The starting design is a 63-residue minibinder modelled with its first strand paired against a strand of the target and its first helix lying on a neighbouring hydrophobic patch. The target is a thioesterase domain-containing protein from Actinomycetes.

Target sequence: MARITQDDISSLAPYVRTLGVVFEELSAERVRARLPFTVALTTTGGGLHGGALMGLADVVAAVCAMLGGPPDALPATVESSTHFLRPARTDVVATARPLRSGRTTVVEVDVHDGEGVLCARVTQVVSVR

Starting binder: MRVREITATNVSPEQIEQVLRFFFTLLGAERSDDGISAWRFRDGDSEKLVIFNEKKGELDIIY

This is the structural model for those sequences.
Amino acid sequence: MARITQDDISSLAPYVRTLGVVFEELSAERVRARLPFTVALTTTGGGLHGGALMGLADVVAAVCAMLGGPPDALPATVESSTHFLRPARTDVVATARPLRSGRTTVVEVDVHDGEGVLCARVTQVVSVR
Amino acid sequence: MRVREITATNVSPEQIEQVLRFFFTLLGAERSDDGISAWRFRDGDSEKLVIFNEKKGELDIIY
């Protein structure tokens, strides 16, 4: 019989589904995911809401840190620093890579739009314990 | 039936399962002798099948 706990149904699963995040690449060195553009995720002016870009970055950074850590460790975001550089008016792609691995992992996430324009850059500090 | 291909290199079936458990409810897992792993999981109201070919670094989601 499969066992399911509240921790296995983490708060990230509903949020990931709500955002519509689609993973494209999983590796210890790089995680890449797409966020499809939808009107529900827009802000005034028609670009993707900054919170949606931050949510995308948080999800990919967590996976990146988890893949670089012990097999049973769970990621927890300690700090997130986001620079919003340009509006994002298309599907976007987030690419995460570790800058420093360990029990405290530093992840850099770049968010590009469909034309390859860097729209946001995120530095995430993730605890993996 | 839809298939979504994810490139998953330099990762083990155990790491893939860890990622799946982080997001979804795992319903069942199977391993084969030829490096193929399969999982069934619940994503909200739907049930999905994930197939990982470790030798090719390919992860497919069928829903």

All structures here are predicted, and every effect on binding is a model's judgement of the interface, not a measurement.

Binder T7 and T9 form backbone hydrogen bonds along target E24 and L26, while binder I6 lies across target residues 23 to 26. From the helix, binder V19, F22 and F23 cover a patch that includes target V16, V63, M66 and L67. Binder Q15 and Q18 hydrogen-bond to the target backbone, and binder D43 forms a salt bridge with target R17. Swaps always name binder residues, and each variant is compared with the parent sequence, the best design up to that point.

A8->V is computed to be unfavorable. The alanine only grazes target L26, and with valine the model cannot place the binder reliably. There may be little room here for a branched side chain.

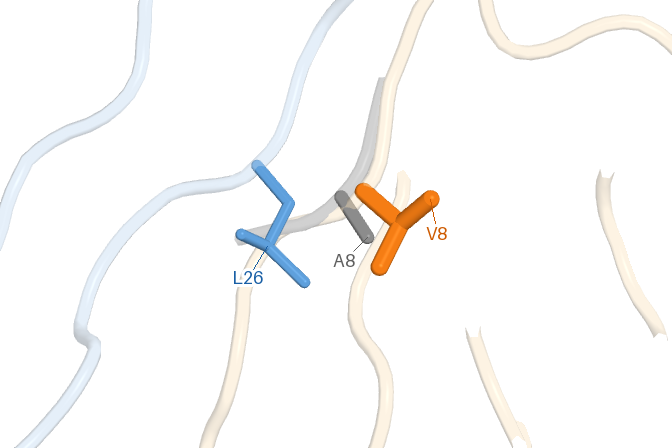
A8->V beside target L26, with the old side chain in gray, the new one in orange and the target in blue. Only one of the repeated predictions is pictured each time, with dashes for its possible hydrogen bonds; a bond that most other predictions lack is treated as absent in the text.

With G28->E and S37->T, the binder is more likely to bind, by the model, and both swaps enter the parent sequence. Neither position holds a consistent contact with the target before or after, so the contacts do not explain the gain.

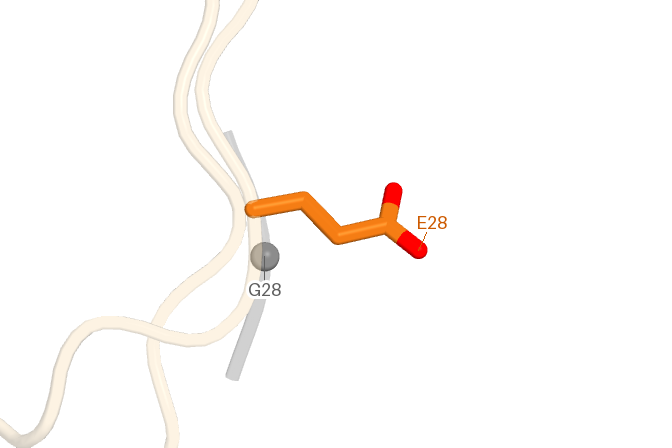
G28->E, with no target residue near enough to draw.

V11->W with D43->E is expected to reduce affinity greatly. In the parent, V11 rests on target S27 and L67 and D43 pairs with target R17, but the variant has no dependable placement. The bulky indole may not fit, or the longer acid may disturb the salt bridge; the effects cannot be separated.

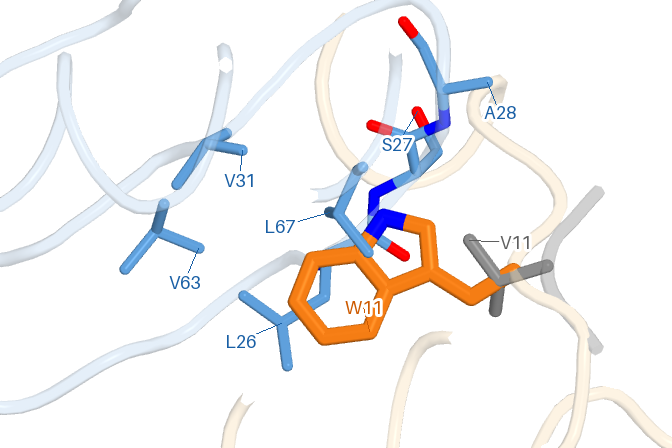
V11->W laid onto the parent's pose, among target L26, S27, A28, V31, V63 and L67.

The pair T9->S and Q15->I is computed to be unfavorable. Serine keeps the backbone bond to target L26. Isoleucine touches target L67 and P71 but gives up glutamine's hydrogen bond to the L67 backbone, which suggests that the added packing does not repay the lost polar contact.

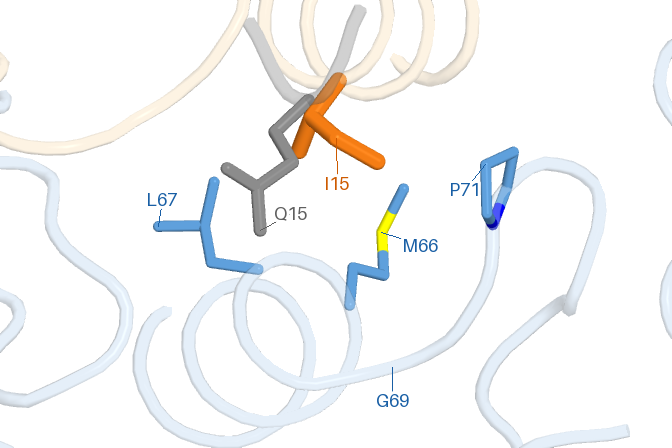
Q15->I with target M66, L67, G69 and P71.

Combining A8->I with F23->Y makes binding far less likely, by the model. Binder F23 sits against target V16, F23 and V63 in the parent, whereas the variant finds no convincing position. Burying a hydroxyl in that nonpolar patch could be costly, though another branched residue at position 8 is also a plausible cause.

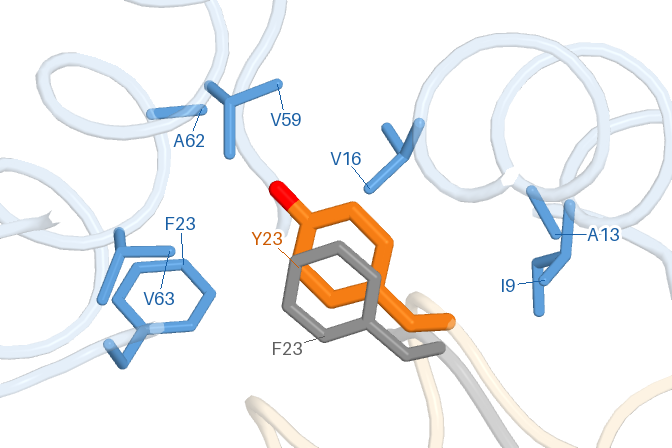
F23->Y among target residues including V16, F23, V59 and V63.

A large drop in affinity is expected from Q15->V with V19->A. The parent's Q15 bonds to the backbone of target L67, and its V19 meets target V63, M66 and L67. The variant cannot be placed with confidence, perhaps because the helix loses both a hydrogen-bonding group and hydrophobic bulk.

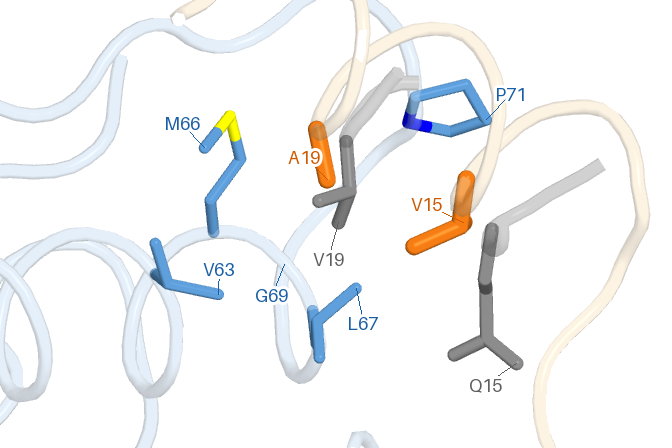
V19->A and Q15->V with target V63, M66, L67, G69 and P71.

On its own, F23->M is computed to be unfavorable. Methionine still reaches target V16 and F23 but no longer V63. The binder shifts, so that its F22 leaves target P75 while its Q15 picks up target G69 and P71. A flexible chain may seat the helix less well than the ring does.

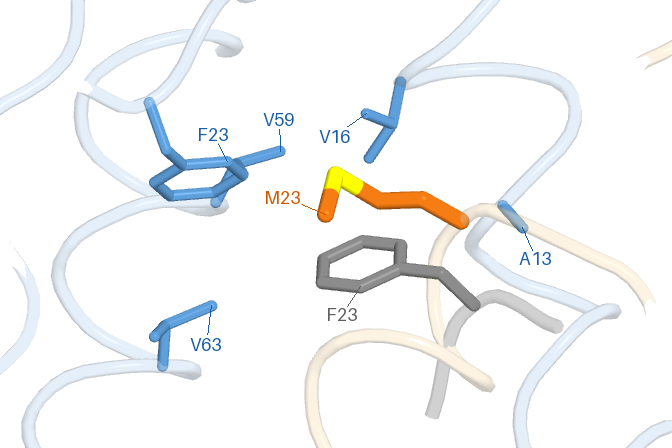
F23->M facing target A13, V16, F23, V59 and V63.

The variant carrying I6->V and F23->D is much less likely to bind, by the model. Both original residues pack against the target, and no reliable pose emerges after the swaps. Aspartate would bring a charge into the nonpolar patch around target V16, probably at a high cost in lost hydration, while valine offers the target strand less surface.

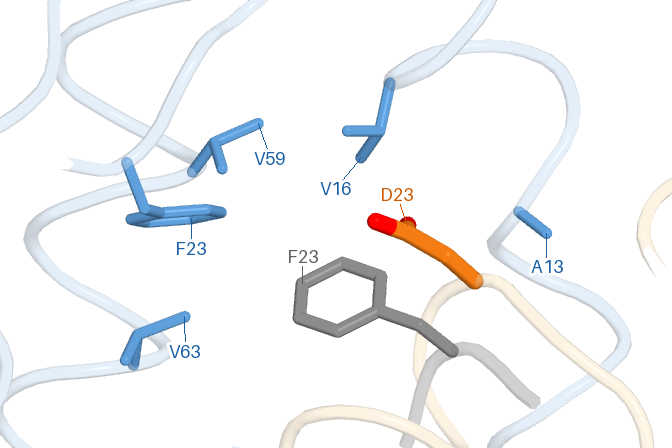
F23->D facing target A13, V16, F23, V59 and V63.

Q18->N is expected to enhance affinity and joins the parent sequence. In the parent, glutamine touches target M66 and bonds to the backbone of A73. Asparagine keeps both contacts, adds packing against target P71 and D72, and bonds to the P71 backbone. The same amide on a shorter stalk appears to suit this loop better.

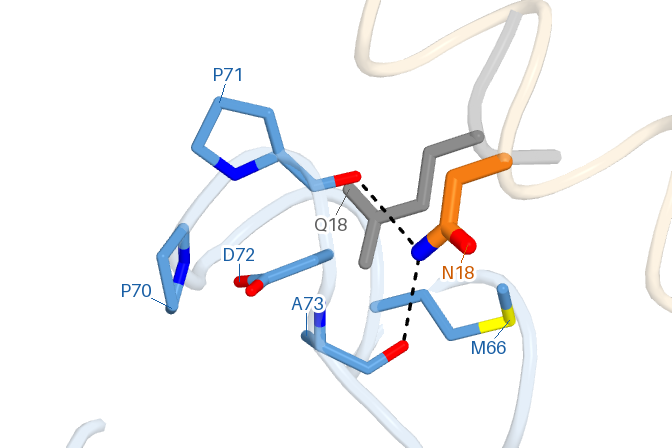
Q18->N beside target M66, P70, P71, D72 and A73.

Together, V11->L, F23->L, L27->V and E54->Q are computed to be favorable, and all are carried forward. L11 reaches target L26 as well as S27 and L67. L23 keeps target V16 and F23 but gives up V59 and V63, while binder F22 gains contact with V63. Binder positions 27 and 54 make no lasting contact. Better shared hydrophobic packing is a reasonable reading, but no single swap can be credited.

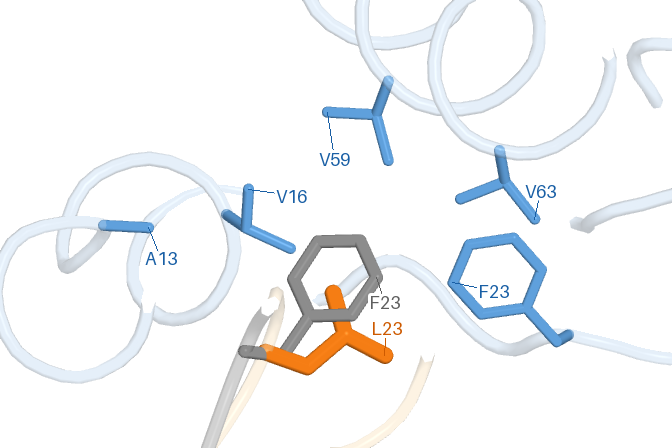
F23->L facing target A13, V16, F23, V59 and V63.

L11->E with T25->H leaves the binder less likely to bind, by the model. Glutamate gains a bond to the backbone of target A28, but loses packing on target L26 and L67 and comes near the like charge of target E29. Binder T9 also loses its backbone bond. Position 25 only skims the target either way, so the glutamate seems the likelier cause.

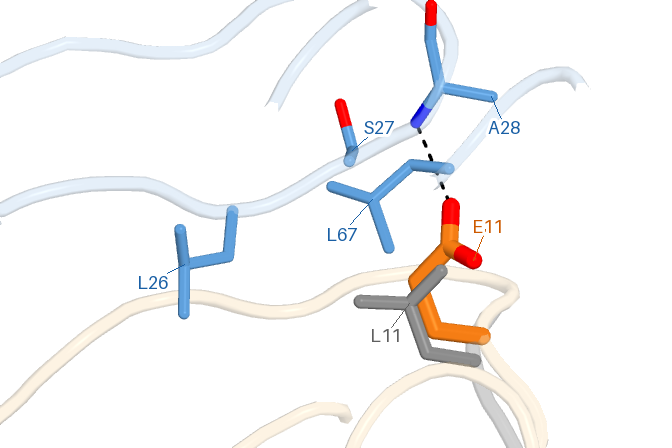
L11->E with target L26, S27, A28 and L67.

Enhanced affinity is expected from T7->I with F41->V, and this variant becomes the parent sequence. I7 preserves the backbone bonds to target E24 and L26 and adds packing against target E25. Branched residues suit strands, and this contact may account for the gain, though an indirect effect from position 41, which stays off the target, is possible.

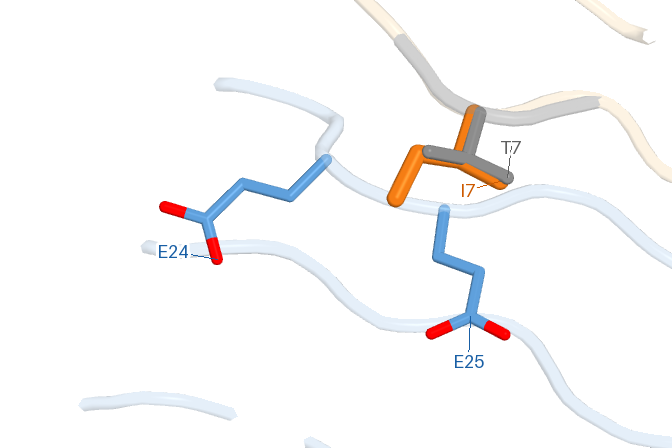
T7->I next to target E24 and E25.

I6->N with T9->Q is computed to be strongly unfavorable. Both positions lose their hold on the target strand, binder I7 loses its backbone bonds, and binder R4 leaves target V22. The strand pairing comes apart, possibly because it depends on hydrophobic support from I6.

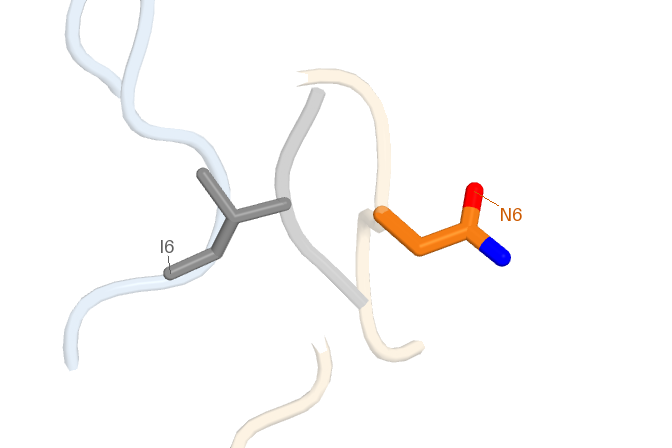
I6->N with the old binder laid onto the new pose and no target residue near enough to draw.

By the model, L11->E with F22->Y is far less likely to bind. The parent's L11 lies on target L26, S27 and L67, and its F22 on target A62, V63, M66 and P75; the variant has no trustworthy pose. Both swaps put polar groups into largely nonpolar sites, which may explain the loss.

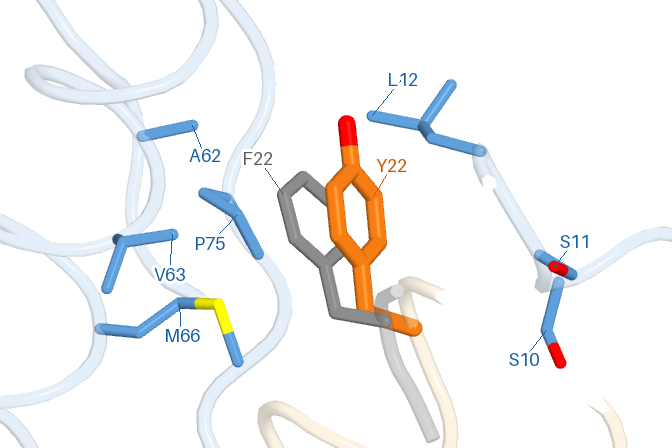
F22->Y laid onto the parent's pose, near target residues including L12, A62, V63, M66 and P75.

L26->E is computed to be roughly neutral, and the parent sequence stays. The leucine touches target I4 whereas glutamate has no regular partner, so that contact appears dispensable.

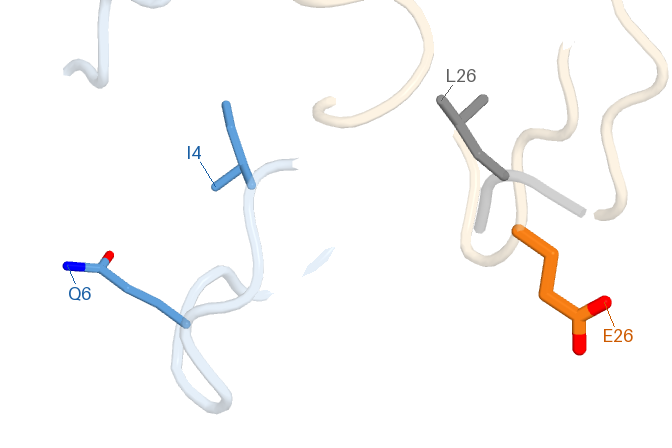
L26->E near target I4 and Q6.

Affinity is expected to be about unchanged by I7->R, R21->L, F22->M and A29->L, which are not kept. R7 forms a salt bridge with target E25 but approaches the like charge of target R32. L21 gains target I4 and I9, and M22 trades target P75 for L12 and a backbone bond to A13. Meanwhile, position 29 loses target A2 and I4, and binder N18 loses part of its grip on the target loop. Gains and losses may cancel.

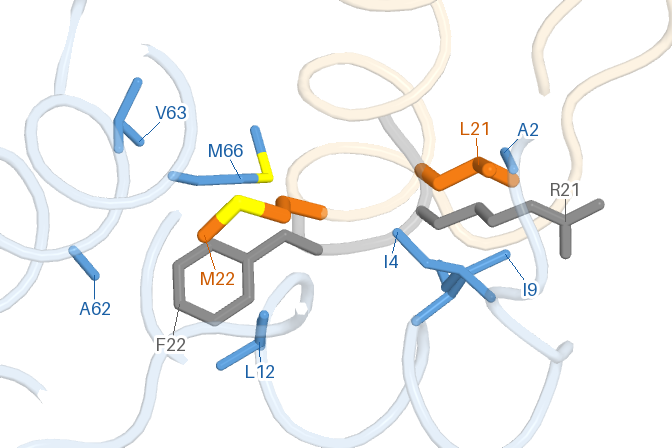
F22->M and R21->L among target residues including I4, I9, L12, V63 and M66.

N18->V with R21->N is expected to reduce affinity sharply. Valine still touches target M66 and P71, but loses D72 and cannot make the amide's bonds to the P71 and A73 backbone. Position 21 is only in glancing contact either way, which points to the lost amide without proving it responsible.

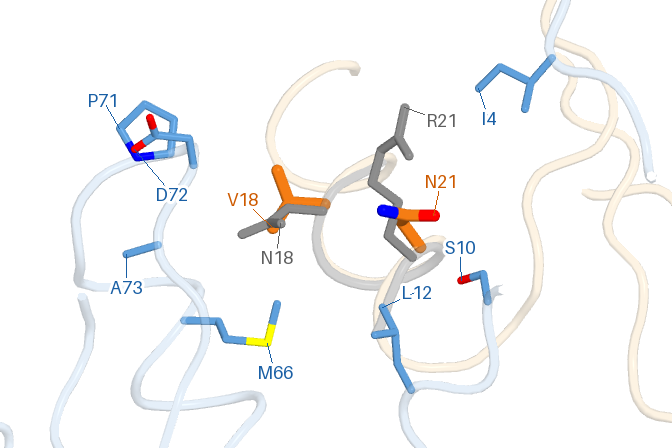
N18->V and R21->N with target I4, S10, L12, M66, P71, D72 and A73.

The best design overall carries T7->I, V11->L, Q18->N, F23->L, L27->V, G28->E, S37->T, F41->V and E54->Q. It is far more likely to bind than the start, by the model, and its interface is predicted with confidence. Its second strand also engages the target's N-terminus: binder V27 and A29 make backbone bonds to target I4 and A2, and binder E28, which had no partner when introduced, forms a salt bridge with target R3.

Final binder: MRVREIIATNLSPEQIENVLRFLFTLVEAERSDDGITAWRVRDGDSEKLVIFNQKKGELDIIY

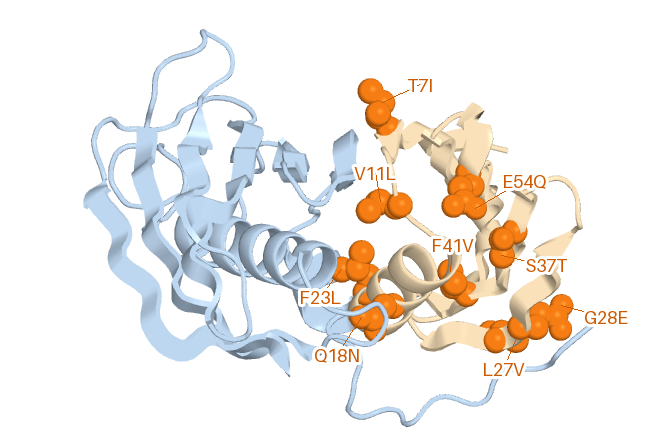
The final complex, with the target in pale blue, the binder in pale orange and side chains that differ from the start as orange spheres.

The predictions favor a binder that pairs a strand with target E24 to L26, using isoleucine at positions 6 and 7, a small alanine at 8 and leucine at 11 just beyond. On the helix, they favor nonpolar V19, F22 and L23 over the patch formed by target F23, V63, M66 and L67, with amides at 15 and 18 to bond to the target backbone. Asparagine at 18 is the one gain traced to a single swap; most other preferences are inferred from combined swaps. The predictions argue against branching at 8, a bulky ring or an acid at 11, polar replacements at 6, 22 or 23, methionine at 23, shrinking 19, and exchanging the amides at 15 and 18 for hydrophobic side chains.